# Reading a Nanobody Interface on MreC, One Swap at a Time

The target is MreC, a rod shape-determining protein from Streptococcus that helps organize cell-wall growth; the chain used here may be only one domain of it. The binder is a nanobody, a single antibody domain of 114 residues. Every structure and every outcome below is computed; none has been measured in a laboratory.

Target sequence: MSSGSNQALRENMLVTSGGFLVGRVSGVTRSSSHVDLLTCGKLFNLPIKVVDKKRSIYGNLKNFNTDSQLMIASEFNSSDPIEIGTKVYTSGLDGESVSGIVVGKVVTIKESPDKLKREIGIQLFADFSTIDYVDVLGEK

Starting nanobody: QVQLVETGGGLVQPGGSLRLSCTASGFTVRSNNMTWYRQAPGKQRELVAVIVRRSGPPNYTDSVRGRFTISRDNTKNMVYLQMNSLKPEDTAVYYCNVLSSDSWGQGTQVTVSS

The predicted pose of the binder on its target:
């Protein structure tokens, strides 16, 4: 997928549509760029945060589950409570991806009784059926 | 055309129970993540319960966990919300929806008052 920008693109730049995360640049050639959409099924390993009023809980986006139609995140750094409906953003903790990009909201939570194994399902906010324009965002 | 009709609301005393029903048309409940939301006066609509398509356990906000149960009847194309041990703070208009939709029905009013 080509963006509306002819600026030099780099792998791992985040791609948004309507202010919502839709994917990441996965390859750049002389004449084109390739974007992996969140829904493509590939493993993203993108650092994210789940944010309510006074706390952030950090984890990683993994992959889209086609059975549930939810984006899966895991590897959370805390046993602090996570509530359904809570918004999810990119965290930038890899020092490479842009922080603060809206991903979606928590709609499922699976966790062991001790909360050491936690997985969330995220309803993505982006509309992947009608992507007209995208922004490509890199670390400044 | 997607339509969602919520019924079953009413006035109930604290500690009481109500069962909300949602009749869906234009799509199949079986194939979609189905939700209940609520909106109290002066507040934004909030997600209350989710039942994921295919399989998996339902999910609830902490304020209703253990008191509310979301379920579905794929044969009747309906979604339900059983509400037990109702509290005044559960007073709201309740809406069902498909998780990815921005189209809303009229909702059904639940009022919990002593």
């Amino acid at each position: 997928m080509s963006s509306g920008s002819n600026q030099a693109l780099r792998e791992n730049m985040l791609v948004t549509s309507g202010g919502f995360l839709v994917g990441r640049v996965s390859g750049v050639t002389r004449s084109s760029s390739h974007v992996d959409l969140l829904t493509c099924g590939k493993l993203f390993n993108l650092p994210i945060k789940v944010v309510d009023k006074k706390r952030s809980i950090y984890g990683n986006l993994k992959n889209f589950n086609t059975d549930s139609q939810l984006m899966i995140a895991s590897e959370f750094n805390s046993s602090d409570p996570i509530e359904i409906g809570t918004k999810v953003y990119t965290s930038g903790l890899d020092g490479e991806s842009v922080s603060g990009i809206v991903v979606g909201k928590v709609v499922t939570i699976k966790e062991s009784p001790d909360k050491l194994k936690r997985e969330i399902g995220i309803q993505l906010f982006a509309d992947f059926s009608t992507i007209d324009y995208v922004d490509v965002l890199g670390e400044k | 055309q997607v339509q969602l009709v919520e019924t079953g609301g009413g006035l109930v005393q604290p500690g009481g129970s109500l069962r909300l029903s949602c009749t869906a048309s234009g799509f199949t409940v079986r194939s979609n993540n189905m939700t209940w939301y609520r909106q109290a006066p002066g507040k934004q609509r909030e997600l209350v319960a989710v039942i994921v398509r295919r399989s998996g356990p339902p999910n609830y906000t902490d304020s209703v966990r253990g008191r509310f149960t979301i379920s579905r009847d794929n044969t009747k194309n309906m979604v339900y919300l059983q509400m037990n041990s109702l509290k005044p703070e559960d007073t709201a208009v309740y809406y069902c929806n498909v998780l990815s939709s921005d189209s809303w029905g009229q909702g059904t009013q639940v009022t919990v008052s002593s």

Numbers run sequentially along each chain as shown, so they may differ from standard antibody numbering.

The site combines target strands, including Lys105 to Ile109, Gly85 and Gln123, with loops around Thr66 to Ser68 and Glu83 to Ile84. In the starting model, the binder's CDR1 residue Asn33 hydrogen-bonds to the backbone of target Ser68. In CDR2, Val52 packs against Ser68, Arg53 reaches Thr66 through Gln69, and Asn59 meets Thr108 and Ile109. CDR3 contributes Leu99, against target Val107 and Gln123. Framework residues join in too: Tyr37 hydrogen-bonds to Lys105, Leu47 packs on Ile84 and Gly85, and Thr61 and Asp62 contact Glu83.

Each variant below is compared with the baseline, meaning the best design so far.

## 1. N59S and L99V

This variant shortens a polar CDR2 side chain and trims a greasy CDR3 one. Predicted affinity increases, so both swaps enter the baseline. Asn59 packs on target Thr108 and hydrogen-bonds to the backbone of Ile109; Ser59 keeps only light contact with that strand. Val99 still packs on Val107 and Gln123, as Leu99 does. A smaller hydrophobic side chain evidently suffices at 99 in the model, but the contacts do not explain the gain, and the pair cannot be separated.

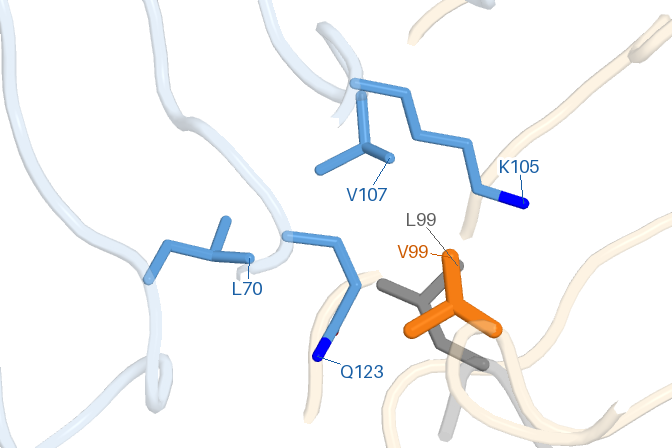
Close-up of L99V, with the old side chain in gray, the new one in orange and target residues Leu70, Lys105, Val107 and Gln123 in blue. Each close-up shows one of several predicted models, with close polar atoms joined by dashes; the discussion ignores those that don't recur across predictions.

## 2. R53N and V99M

Here a long, charged CDR2 side chain becomes a short, neutral one, while CDR3 receives a longer hydrophobic residue. Predicted affinity decreases sharply, and the baseline stands. In it, Arg53 hydrogen-bonds to the backbone of target Thr66 and Asp67 and packs along Asp67, Ser68 and Gln69, while Val99 sits against Val107 and Gln123. The variant has no reliable modelled pose, so its new contacts cannot be read. Asn53 is shorter and lacks arginine's positive charge, which may weaken the hold on the Asp67 loop, though Met99 could share the blame.

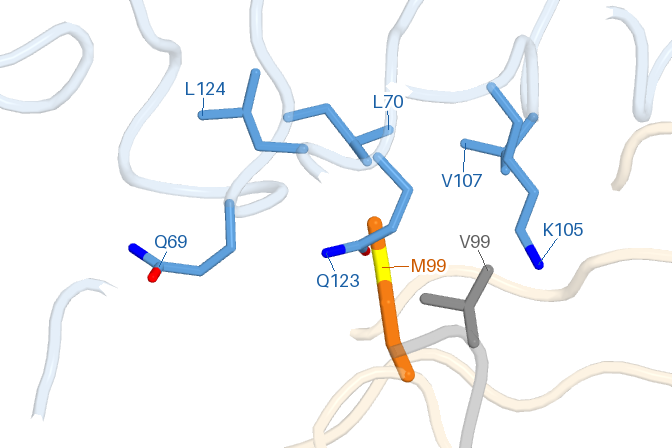
Close-up of V99M, laid onto the earlier design's pose, with target residues Gln69, Leu70, Lys105, Val107, Gln123 and Leu124.

## 3. R53S and S100P

Position 53 now receives serine, and the neighboring CDR3 position 100 receives proline. Predicted affinity again decreases sharply, leaving the baseline as it was. The arginine's contacts with the Thr66 to Gln69 stretch are at stake once more, whereas Ser100 only grazes target Gln123. The model does not settle on a trustworthy arrangement. Serine is too short to replace arginine's reach, a likely contributor, but proline also restricts the backbone, so the cause remains shared.

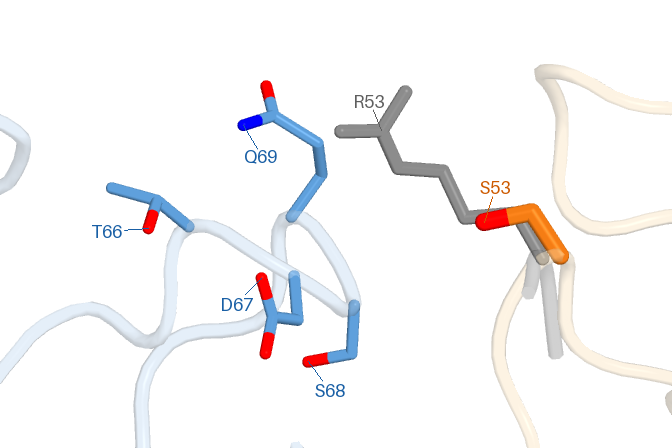
Close-up of R53S, laid onto the earlier design's pose, with target residues Thr66, Asp67, Ser68 and Gln69.

## 4. R53N and S100A

Asparagine returns at 53, this time beside a mild swap from serine to alanine at 100. Predicted affinity decreases greatly, and neither swap is kept. Ser100 has only a light contact with Gln123 to lose, while Arg53 has its backbone hydrogen bonds and its packing on the Asp67 loop. That imbalance suggests that losing arginine matters more, but the variant does not isolate it, and without a dependable pose there is no new interface to inspect.

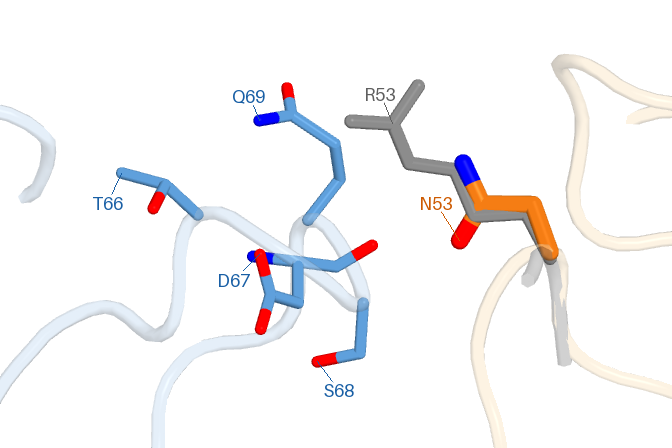
Close-up of R53N, laid onto the earlier design's pose, with target residues Thr66, Asp67, Ser68 and Gln69.

## 5. S59N and S100R

This variant restores asparagine at 59 and places a long, positive side chain at 100. Predicted affinity decreases, and the baseline is unchanged. Yet the new contacts look generous: Asn59 regains its packing on target Thr108 and its hydrogen bond to the Ile109 backbone, while Arg100 forms a salt bridge with Asp127, packs on Gln123, and hydrogen-bonds to the backbone of Leu124, Phe125 and Ala126. Meanwhile, Val99 loses its packing on Val107. That lost hydrophobic contact may be part of the cost, but which swap is responsible stays open. A longer contact list is not automatically a better predicted binder.

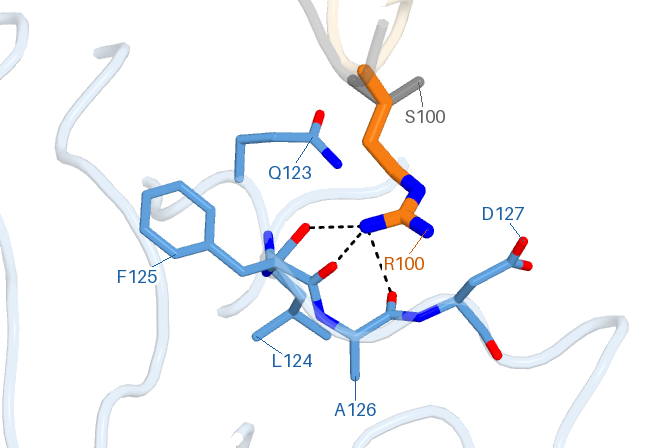
Close-up of S100R, with target residues Gln123, Leu124, Phe125, Ala126 and Asp127.

## 6. R53N and R54S

Both neighboring arginines in CDR2 become short, neutral residues. Predicted affinity decreases sharply, so both arginines remain in the baseline. Arg53 provides the backbone hydrogen bonds and packing already described; Arg54 packs on target Asp67 and forms a salt bridge with it. Removing two positive charges beside an acidic residue plausibly weakens the attraction there. With no credible pose for the variant, the two losses cannot be weighed separately.

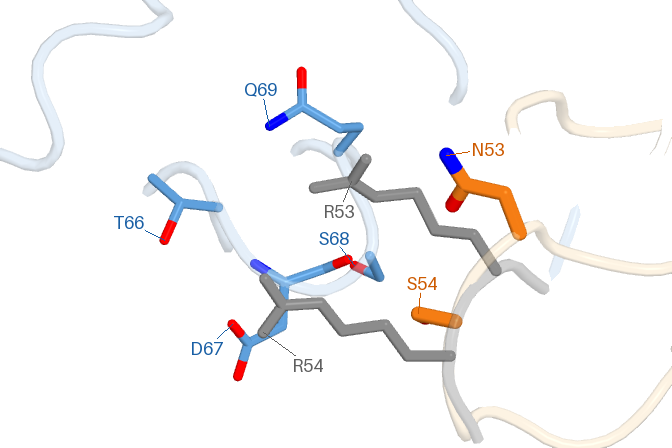
Close-up of R53N and R54S, with target residues Thr66, Asp67, Ser68 and Gln69.

## 7. V50I and R53Y

Valine 50 gains a little hydrophobic bulk, and Arg53 gives way to a large aromatic residue. Predicted affinity decreases greatly, and the baseline holds. There, Val50 packs on target Val107, and Arg53 spans the Thr66 to Gln69 stretch. Tyrosine has size and can hydrogen-bond, but it lacks arginine's positive charge, which may matter beside Asp67. The extra bulk at 50 is a second possible cause, and the uncertain pose does not choose between them.

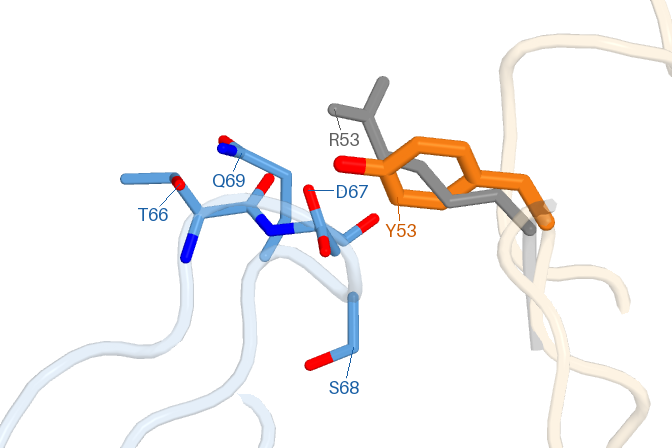
Close-up of R53Y, laid onto the earlier design's pose, with target residues Thr66, Asp67, Ser68 and Gln69.

## 8. P57E

A single swap puts an acidic side chain at CDR2 position 57. Predicted affinity increases greatly, and P57E joins the baseline. Pro57 has no steady contact with the target; Glu57 forms a salt bridge with Lys110. Opposite charges meeting at this edge offer a sensible reason for the gain. Nearby, Ser59 now hydrogen-bonds to the Val107 backbone and packs on Thr108, while Arg54 loses its packing on Asp67 but keeps the salt bridge.

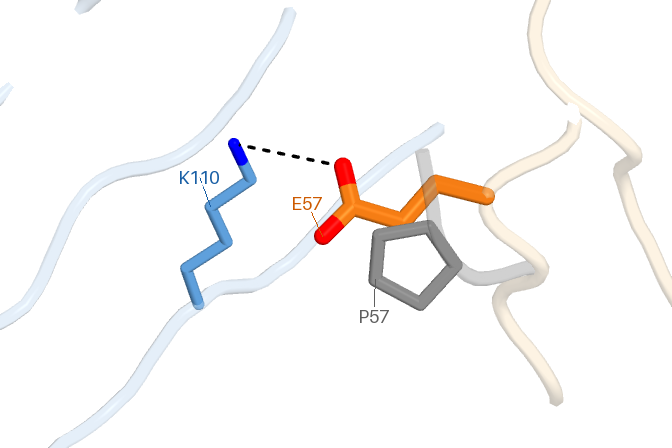
Close-up of P57E, with target residue Lys110.

## 9. N33T

In CDR1, threonine replaces asparagine, one polar residue for another. Predicted affinity decreases sharply, and Asn33 stays. Its side chain hydrogen-bonds to the backbone of target Ser68. Threonine can also hydrogen-bond, but it is shorter and shaped differently, so it may not make an equivalent contact. No convincing pose emerges to test that idea, though the swap stands alone and the loss is its own.

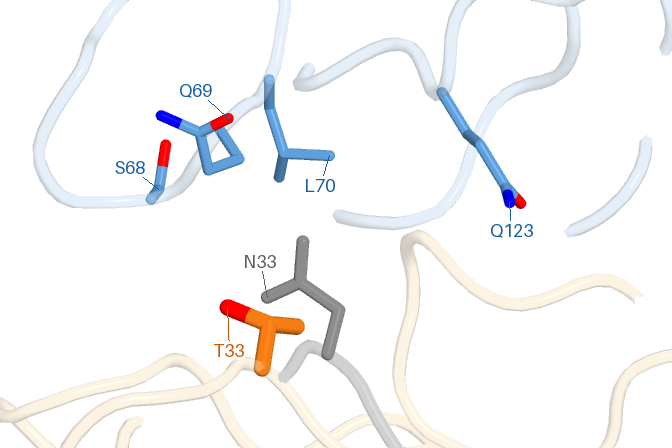
Close-up of N33T, with target residues Ser68, Gln69, Leu70 and Gln123.

## 10. E57Q and S100H

Glutamine takes the place of Glu57, with nearly the same size but no charge, and histidine enters at 100. Predicted affinity decreases greatly; the baseline keeps Glu57 and Ser100. Glu57 has a salt bridge with target Lys110 that neutral Gln57 cannot make, a likely part of the loss. Ser100 has only slight contact with Gln123, but the bulkier histidine may also disturb the fit. The model gives no firm pose to separate these effects.

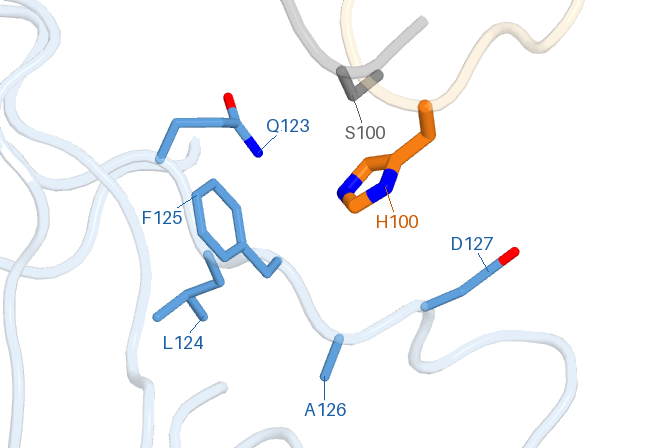
Close-up of S100H, with target residues Gln123, Leu124, Phe125, Ala126 and Asp127.

## 11. R54E and S59F

One swap reverses the charge at 54; the other puts a large aromatic ring at 59. Predicted affinity decreases sharply, and neither is carried forward. Arg54 pairs with target Asp67, where glutamate would bring like charge toward like. Ser59 hydrogen-bonds to the Val107 backbone and packs on Thr108, and phenylalanine's side chain cannot supply that hydrogen bond. Either change could contribute, and the pose is too uncertain to apportion the loss.

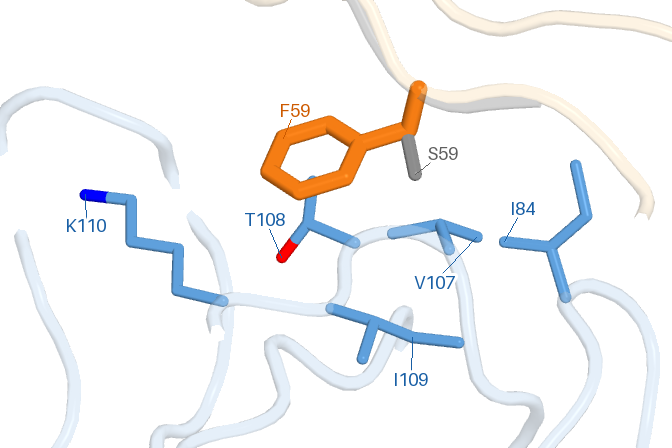
Close-up of S59F, laid onto the earlier design's pose, with target residues Ile84, Val107, Thr108, Ile109 and Lys110.

## 12. R53T and V99R

Threonine replaces Arg53 while CDR3 position 99 turns from hydrophobic to positively charged. Predicted affinity decreases greatly, and the baseline remains. Its Arg53 hydrogen-bonds to the Asp67 backbone and packs on Asp67, Ser68 and Gln69; its Val99 packs on Val107 and Gln123. An arginine at 99 would bring charge to a hydrophobic contact and lie near target Lys105, another positive residue, so it may add to the cost of losing Arg53. The lack of a settled pose leaves the shares unknown.

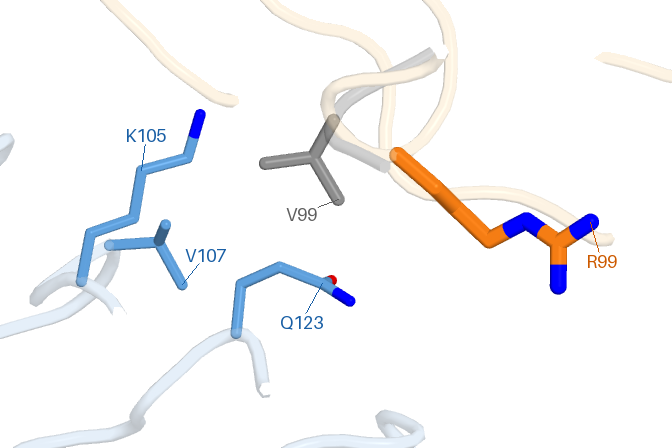
Close-up of V99R, laid onto the earlier design's pose, with target residues Lys105, Val107 and Gln123.

## 13. S59A

This lone swap removes little more than the hydroxyl group of Ser59. Predicted affinity decreases, and serine stays. Ser59 hydrogen-bonds to the Val107 backbone and packs on Thr108; Ala59 has only light contact with Ile84, Val107 and Thr108. The lost hydrogen bond is a reasonable explanation, since alanine's side chain cannot make one.

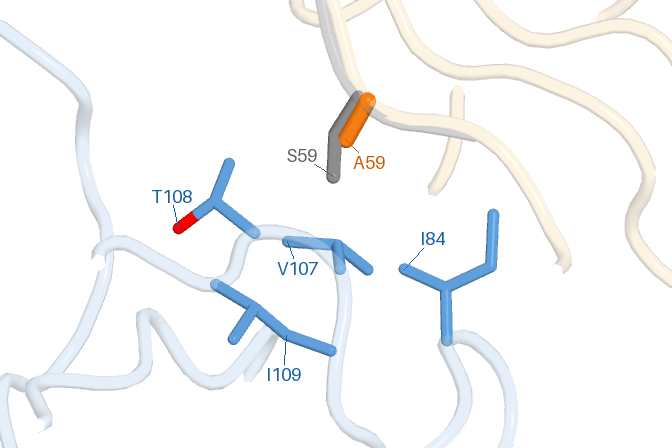
Close-up of S59A, with target residues Ile84, Val107, Thr108 and Ile109.

## 14. S31D and P58I

Aspartate enters CDR1 at 31, and isoleucine replaces proline at 58 in CDR2. Predicted affinity increases, and both swaps join the baseline. Neither position has a steady target contact before or after. What changes is nearby: Ser59 trades its hydrogen bond to the Val107 backbone for one to the Ile109 backbone and loses its packing on Thr108. These contacts do not explain the gain, nor do they show which swap matters.

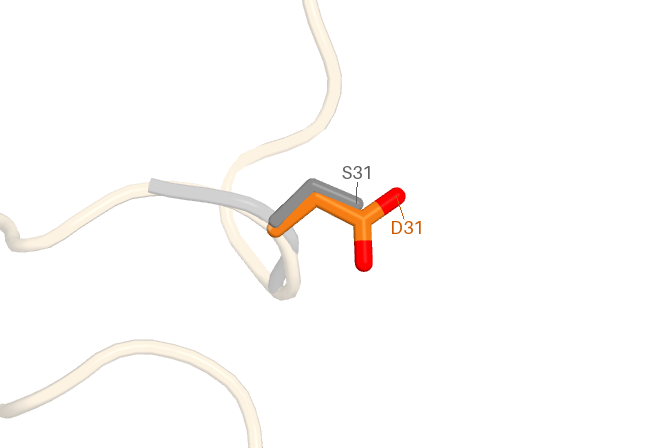
Close-up of S31D, with no target residue close enough to be drawn.

## 15. S59N

Asparagine is tried alone at 59 against the updated baseline. Predicted affinity decreases, so Ser59 remains. Both side chains hydrogen-bond to the Ile109 backbone, and Asn59 also packs on Thr108. On contacts alone, asparagine looks at least equal, so the listed interactions do not account for the loss.

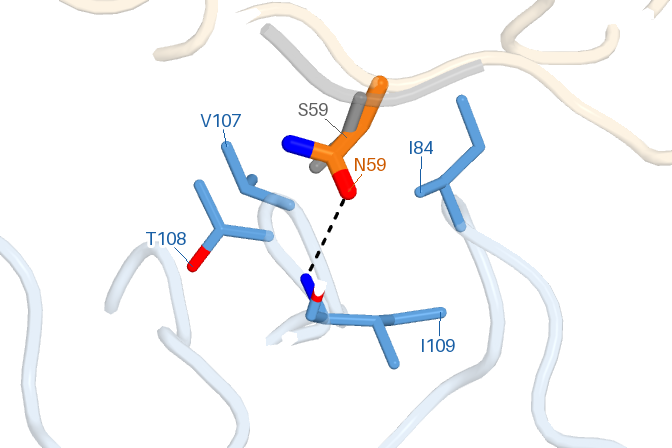
Close-up of S59N, with target residues Ile84, Val107, Thr108 and Ile109.

## 16. V52N

A polar side chain replaces hydrophobic Val52 in CDR2. Predicted affinity decreases sharply, and the baseline keeps valine. Val52 packs on target Ser68. Asparagine is similar in size but far more polar, so it may suit this packed position poorly. The variant's pose is not dependable enough to show what Asn52 does instead.

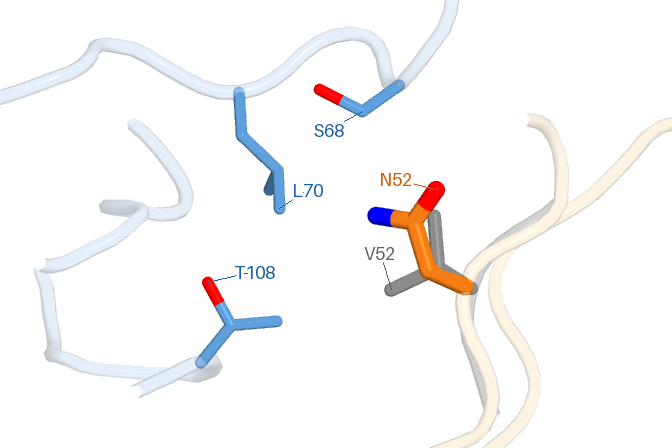
Close-up of V52N, laid onto the earlier design's pose, with target residues Ser68, Leu70 and Thr108.

## The final design

The best design overall is the baseline from variant 14, carrying S31D, P57E, P58I, N59S and L99V. Its predicted affinity is far higher than the starting design's, and its modelled interface is confident.

Final nanobody: QVQLVETGGGLVQPGGSLRLSCTASGFTVRDNNMTWYRQAPGKQRELVAVIVRRSGEISYTDSVRGRFTISRDNTKNMVYLQMNSLKPEDTAVYYCNVVSSDSWGQGTQVTVSS

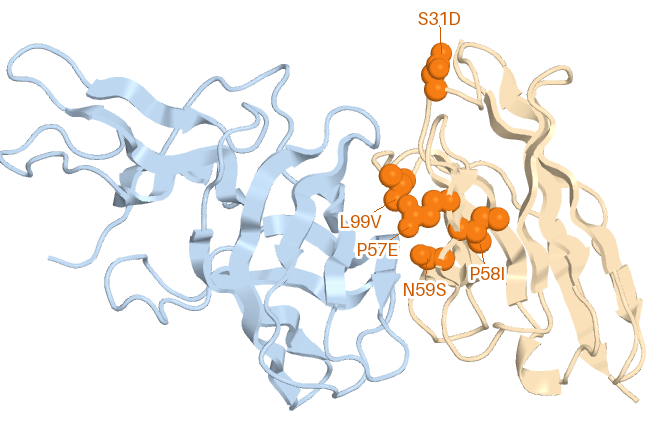
The whole final complex, with the target in pale blue, the binder in pale orange and the side chains that differ from the start as orange spheres.

## What this target wants from a binder

The predictions favor a long, positive side chain at 53, reaching the target's Thr66 to Gln69 stretch. Asparagine, serine, tyrosine and threonine all accompany large losses there, though always beside another swap. Asn33 and Val52 have firmer support, because N33T and V52N each fail alone: keep the side-chain hydrogen bond to the Ser68 backbone, and keep a hydrophobic residue packed beside it.

At 57, an acidic residue facing target Lys110 is the clearest single gain. At 59, a small hydroxyl side chain is favored: alanine and asparagine each lower predicted affinity alone, and phenylalanine appears only in a losing pair. At 99, a compact hydrophobic residue suits Val107 and Gln123, while methionine and arginine appear only in losing pairs.

Some advice must stay tentative. Arg54 makes no listed contact in the final model, and its replacements were never tested alone. Every swap at 100 accompanies a loss, but none is isolated. The benefit of S31D with P58I remains unexplained. Framework residues Tyr37, Leu47, Thr61 and Asp62 also touch the target, but no variant tests them. Overall, the predictions favor matching charge at Lys110 and preserving the Ser68 contacts, and they caution against judging a swap by how many contacts it adds.